Side-chain swaps in a minibinder against ribosomal protein uS15

The target is bacterial small ribosomal subunit protein uS15.

Target sequence: MALNKEDKKDIFLTYSAKNVAQDTGSPESQIALFSNRITYLTEHLKQYPKDKASRLGLIKLVGKRKKQLTYLQNTAIERYRDIIVKLGIRK

Starting binder sequence: DVEFYLRPWPRLIEVAISLWPDERGEEVRREYEEIKRKRGSPEAEEAMERLMIKVLDLLAEVPQ

Co-folded model of the target and the binder:
Amino acid sequence: MALNKEDKKDIFLTYSAKNVAQDTGSPESQIALFSNRITYLTEHLKQYPKDKASRLGLIKLVGKRKKQLTYLQNTAIERYRDIIVKLGIRK
Amino acid sequence: DVEFYLRPWPRLIEVAISLWPDERGEEVRREYEEIKRKRGSPEAEEAMERLMIKVLDLLAEVPQ
Repeated sequence: MALNKEDKKDIFLTYSAKNVAQDTGSPESQIALFSNRITYLTEHLKQYPKDKASRLGLIKLVGKRKKQLTYLQNTAIERYRDIIVKLGIRK
Repeated sequence: DVEFYLRPWPRLIEVAISLWPDERGEEVRREYEEIKRKRGSPEAEEAMERLMIKVLDLLAEVPQ
């Protein structure tokens, strides 16, 4: 299930670098969106393990999230630590 | 069917192992190698289903 506009606004408000809903392009914003989609797809695949399209999509999203996390880790270690903590608090 | 899981899952399994280079990733690697050795058995099918869930959970976590 895709995120709607209100769900994306809540994510950007909480996780973006500037903590505002309009900050849609920051690495933090993208990492948070990817994490939300990854969680959805992993739960979906537990119920529907034969869904090939979802498996392929999951591989792609995990790669994208890792790329952004690596970028932050290499360029802004404090921001990297902040987003790890914020996502780790999420249940 | 183990073959169903073995084709697209190696990428997910390798990604999970690479994200977790500690005991959690080592456990996944060991379980996967055991599954490959027992290919075609009922035990391998059950183990693959359990490993699938473990891998999915690891992928959903954010590594530190």

All structures and effects on binding here are computed, not measured.

Round 1 tries V15F/V62Q. Binder Val15, in helix 1, grazes target Val62, while the binder's own Val62, in its tail, rests on target Ile84 and Leu87. The variant is predicted to bind far worse and has no reliable bound structure. A polar glutamine may suit that greasy patch poorly, though the bulky phenylalanine could also be responsible.

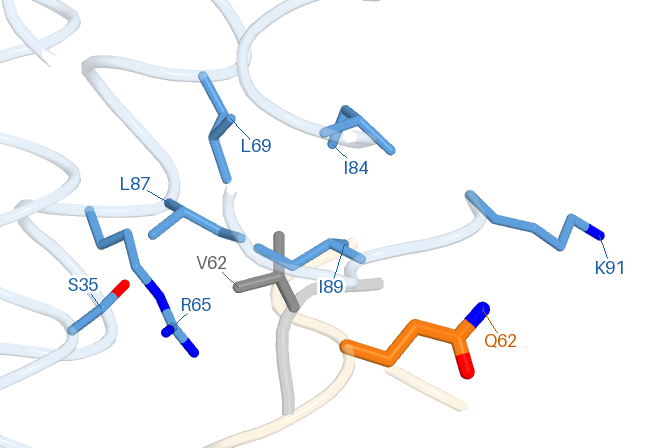
V62Q near target Ile84, Leu87 and Ile89, with the old side chain gray, the new one orange and target residues blue. Here and below, any dashes link polar atoms that lie close in one sampled model; a bond that most other predictions lack is treated as absent in the text.

Round 2 makes L12M/D57P/L59M. Binder Leu12 lies against target Leu58 and Ile59. In helix 3, Asp57 forms a salt bridge with target Lys46, and Leu59 touches target Val62 while its backbone hydrogen-bonds to target Arg65. The swaps are expected to reduce affinity sharply. No dependable pose emerges, possibly because proline disrupts helix 3.

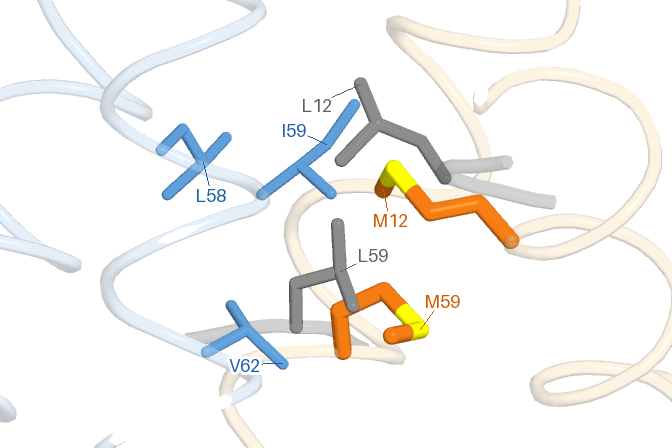
L59M and L12M beside target Leu58, Ile59 and Val62.

Round 3 is Y5W, at a helix 1 tyrosine that leans on target Pro49. Predicted binding is about the same, so the parent sequence stays. The tryptophan makes no lasting contact, which suggests that this ring contact contributes little.

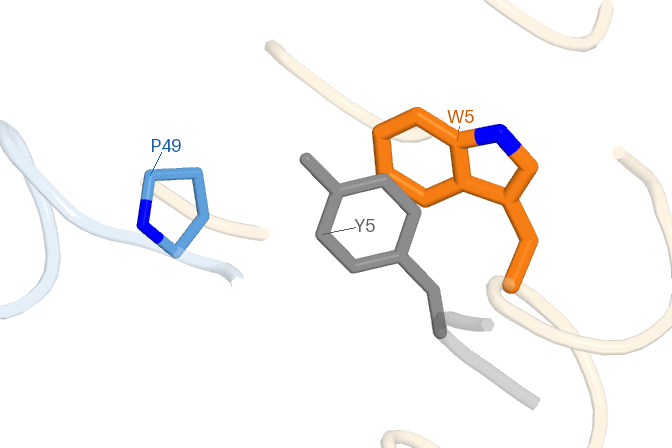
Y5W beside target Pro49.

Round 4 combines F4L/P63V/Q64N. Binder Phe4 covers target Pro49 and Lys50, and tail residues Pro63 and Gln64 brush target Tyr80 and Ile84. This version is predicted to bind much worse. Its placement is uncertain, and either the lost aromatic ring or a more flexible tail could be the cause.

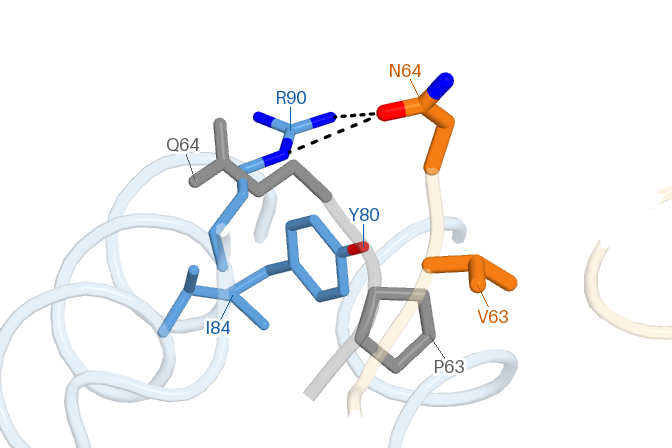
Q64N and P63V near target Tyr80, Ile84 and Arg90.

In round 5, L12W/I53Q replaces the leucine on target Leu58 and Ile59 and a helix 3 isoleucine on target Lys46. A large reduction in affinity is expected. The binder finds no convincing position; tryptophan may be too big here, or glutamine may weaken the nonpolar packing.

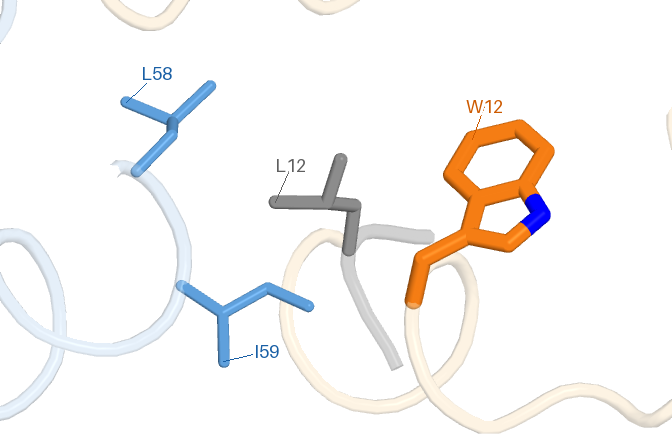
L12W laid onto the parent's pose, with target Leu58 and Ile59.

Round 6 tests S18Q/L56Q/L59F. Binder Ser18 has no stable partner, Leu56 nestles among target Thr42, Leu45 and Lys46, and Leu59 meets target Val62 and Arg65. The variant is predicted to bind far worse. Its contacts cannot be trusted, but making one leucine polar and enlarging the other plausibly spoils the fit of helix 3.

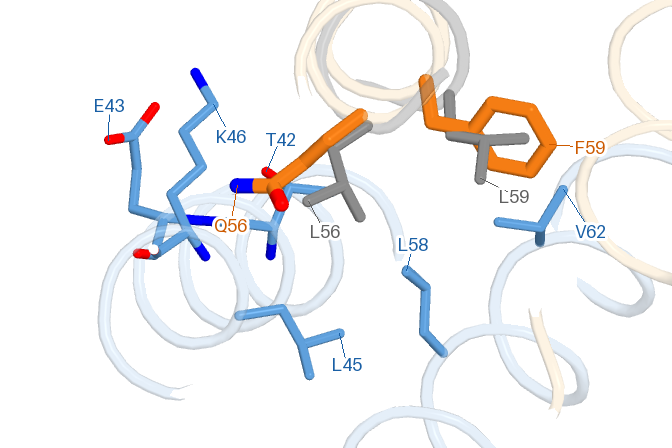
L56Q and L59F laid onto the parent's pose, with target Thr42, Leu45, Lys46 and Val62.

Round 7 brings L59E/E61A. Both old residues hydrogen-bond to target Arg65 through their backbones, and the leucine also touches target Val62. The pair is expected to reduce affinity greatly, and no clear binding mode remains. Putting a charge against a nonpolar surface is a likely cost.

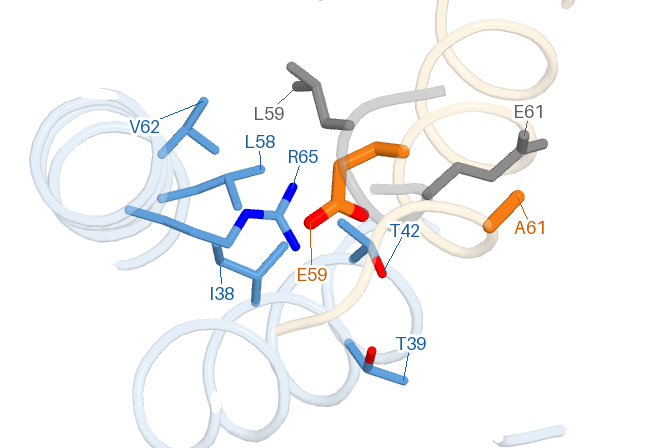
L59E and E61A laid onto the parent's pose, near target Leu58, Val62 and Arg65.

Round 8 applies L12E/S18E/E61R, still to the starting sequence. Binder Leu12 sits on target Leu58 and Ile59, Ser18 lacks a steady contact, and the Glu61 backbone bonds to target Arg65. The result is predicted to bind better and becomes the parent sequence. Glu12 forms a salt bridge with target Arg55 while still touching Ile59, Glu18 stays free, and Arg61 keeps the backbone bond. The binder's Ala60 backbone also reaches target Arg65. The new charge pair may help, but no swap is tested alone.

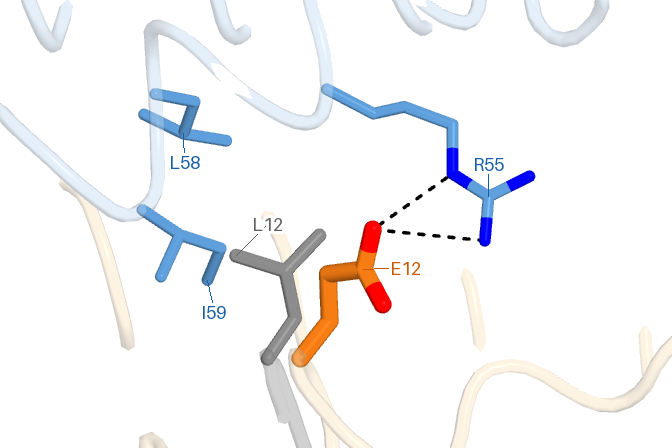
L12E with target Arg55, Leu58 and Ile59.

Round 9, R11P, changes a helix 1 arginine that lies against target Ile59. Expected affinity hardly moves, and the swap is not kept. Proline only skims that isoleucine, so the arginine's contact seems dispensable.

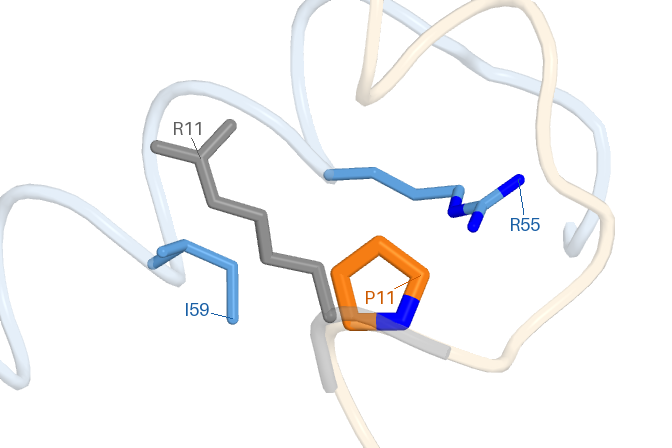
R11P near target Arg55 and Ile59.

Round 10 puts M52I/L56W/A60Q into helix 3. Binder Met52 has no regular contact, Leu56 touches target Thr42, Leu45 and Lys46, and Ala60 meets target Thr42 and Arg65. The variant is predicted to bind worse. Trp56 extends to target Pro49 and Leu58, and Gln60 to target Ile38, but both leave Thr42, and the tail loses contacts with target Arg65, Ile84 and Leu87. The added bulk may displace the end of the helix.

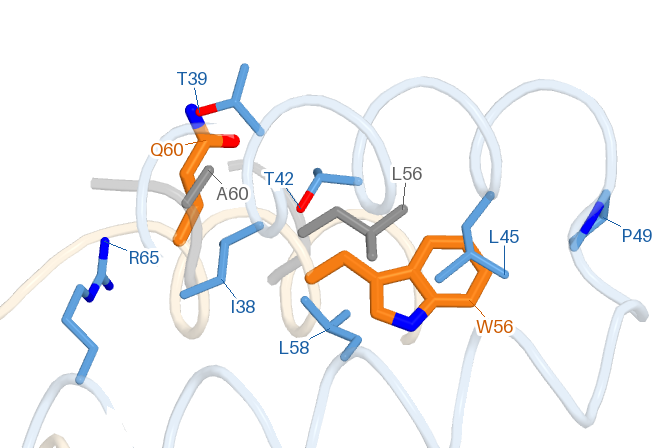
L56W and A60Q among target Ile38, Thr42, Leu45, Pro49 and Leu58.

Round 11 tries P8E/M52R. Binder Pro8, in helix 1, only just reaches target Arg55, and Met52 holds no steady contact. The swaps are expected to enhance affinity, and both enter the parent sequence. Glu8 engages target Arg55 through a salt bridge and a backbone hydrogen bond. Arg52 hydrogen-bonds to the backbone of target Leu45 and Lys46 and rests on Pro49. Either could explain the gain, since glutamate complements the positive charge and arginine suits the exposed carbonyls at a helix end.

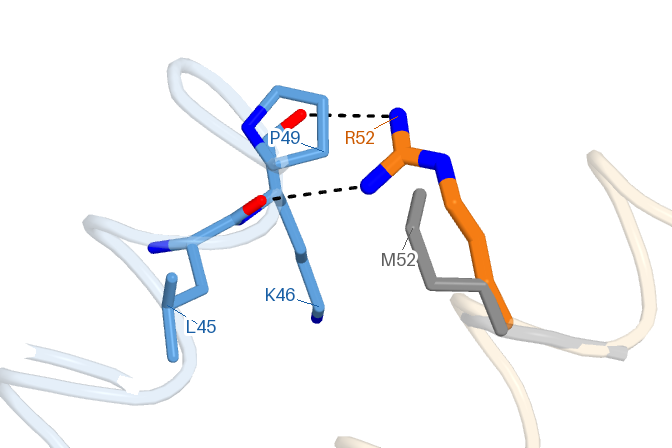
M52R with target Leu45, Lys46 and Pro49.

Round 12 makes E8Y/R52K/L59H. Binder Glu8 pairs with target Arg55, Arg52 bonds to the target backbone at Leu45 and Lys46, and Leu59 contacts target Leu58, Val62 and Arg65. Binding is predicted to be far worse, with no credible pose. Losing the salt bridge, shortening the hydrogen-bond donor and putting a polar ring on a hydrophobic patch could all contribute.

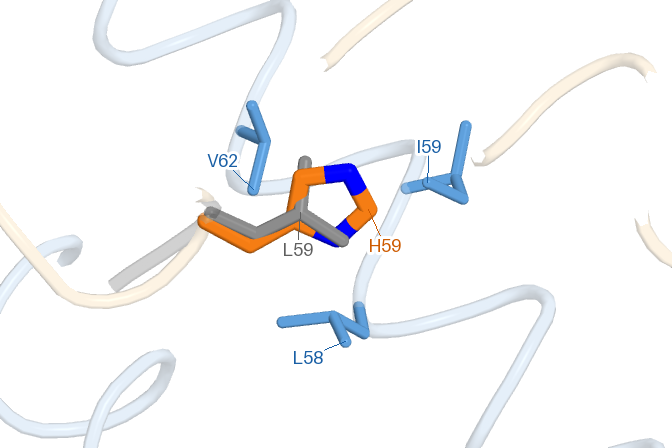
L59H beside target Leu58, Ile59 and Val62.

Round 13 is V15E, at a valine now resting on target Ile59. Affinity is expected to stay about level, and the parent sequence stands. Glu15 touches target Ile59 and Val62, while binder Leu19 lets go of target Val62 and Lys66, so gain and loss may cancel.

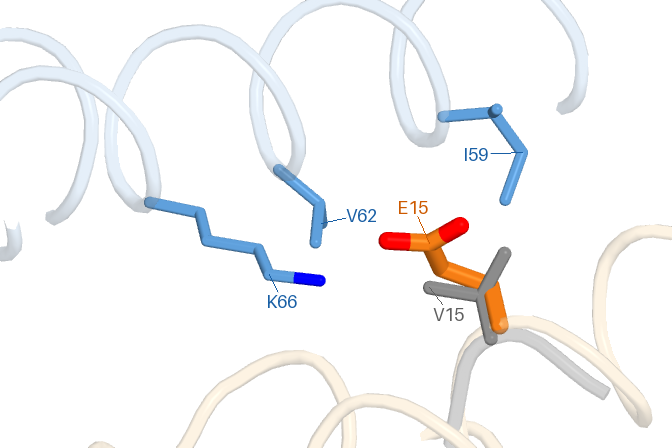
V15E near target Ile59, Val62 and Lys66.

Round 14 tests Q64A at the binder's terminal residue, which lies on target Ile84. The variant is predicted to bind better and becomes the parent sequence. Ala64 tucks against target Leu69, Thr70, Gln73 and Tyr80, and its backbone hydrogen-bonds to target Lys66 and Tyr80. Elsewhere, binder Trp9 bonds to the backbone of target Pro49, and binder Trp20 and Arg24 reach target Arg90. The small side chain probably lets the tail settle where glutamine would not fit.

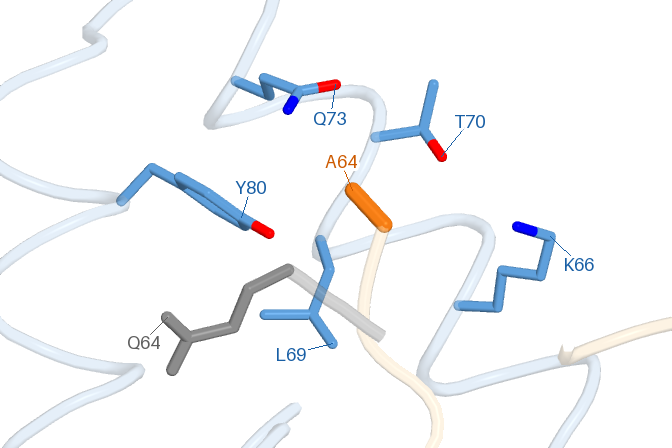
Q64A with the old binder laid onto the new pose, among target Lys66, Leu69, Thr70, Gln73 and Tyr80.

Round 15 combines V15L/Y32F/R61Q. Binder Val15 touches target Ile59, Tyr32 in helix 2 has no stable target contact, and Arg61 now lies along target Arg90 and Lys91. Together they are expected to reduce affinity. Leu15 adds target Val62 and the Gln61 backbone bonds to target Arg65, but binder Phe4 and Trp9 lose target Pro49. A shift of helix 1 may be to blame.

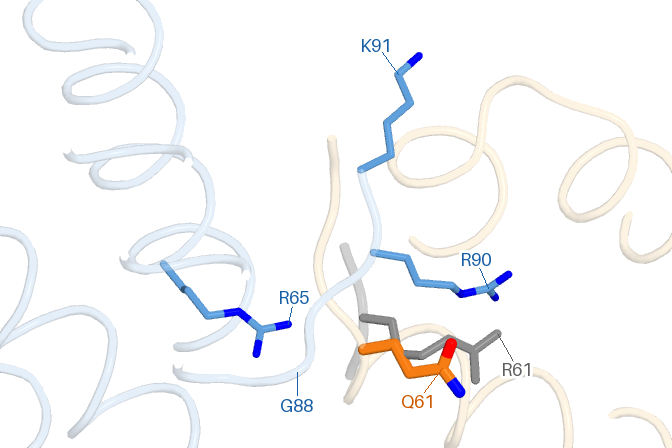
R61Q near target Arg65, Arg90 and Lys91.

Round 16 takes V15L/Y32F alone, replacing the valine on target Ile59 and the tyrosine with no steady partner. This too is predicted to bind worse than the parent sequence, so the previous loss does not require R61Q. Leu15 again adds target Val62, and the same contacts with target Pro49 vanish despite gains elsewhere. The larger leucine may nudge helix 1, although an indirect effect of Phe32 remains possible.

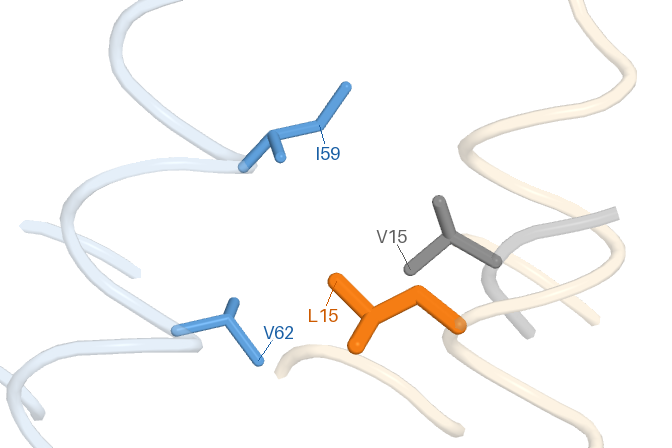
V15L beside target Ile59 and Val62.

Round 17 applies E12L/I53V/D57N. Binder Glu12 pairs with target Arg55, while Ile53 leans on target Lys46 and Asp57 forms a salt bridge with it. The swaps are expected to enhance affinity and are kept. Leu12 spans target Arg55, Leu58 and Ile59, Val53 grazes target Lys46, and Asn57 hydrogen-bonds to that lysine. With binder Glu8 already pairing with target Arg55, position 12 may be more useful as a hydrophobic contact, though the three effects are not separated.

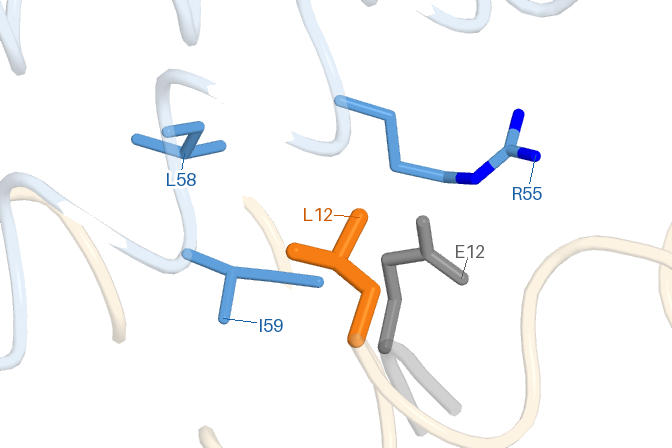
E12L with target Arg55, Leu58 and Ile59.

The best design is that of round 17, which is predicted to bind far better than the start and has a confidently modelled interface. It carries P8E/S18E/M52R/I53V/D57N/E61R/Q64A, with Leu12 restored.

Final binder sequence: DVEFYLREWPRLIEVAIELWPDERGEEVRREYEEIKRKRGSPEAEEAMERLRVKVLNLLARVPA

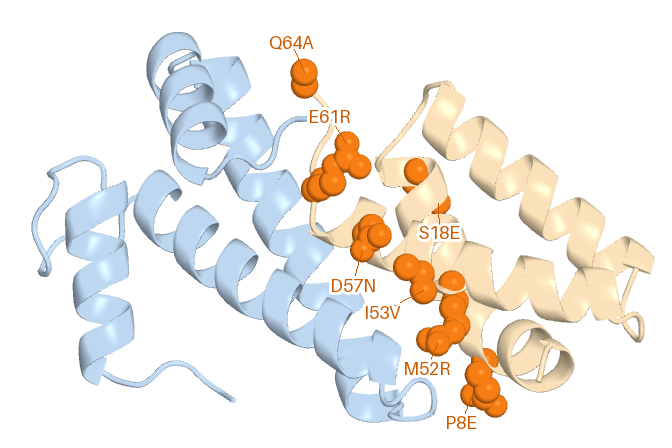
The final complex, with the target pale blue, the binder pale orange and side chains that differ from the start as orange spheres.

The predictions favor a leucine core ringed by polar contacts. Binder Leu12 and Leu59 cover the target patch of Leu58, Ile59 and Val62, and binder Leu56 fits against target Thr42, Leu45 and Lys46. Around them, the favored binder has aromatic residues at 4 and 9 on target Pro49, an acid at 8 for target Arg55, and hydrogen-bond donors at 52 and 57 for target Lys46. Its backbone at 59 to 61 holds target Arg65, and a nonpolar residue at 62 meets target Leu69 and Ile89. A small residue at 64, near target Tyr80, is the only gain traced to a single swap.

The predictions disfavor replacing Leu59, polar or bulky residues at 56, proline within helix 3 and larger hydrophobic residues at 15, although each of these warnings comes from combined swaps.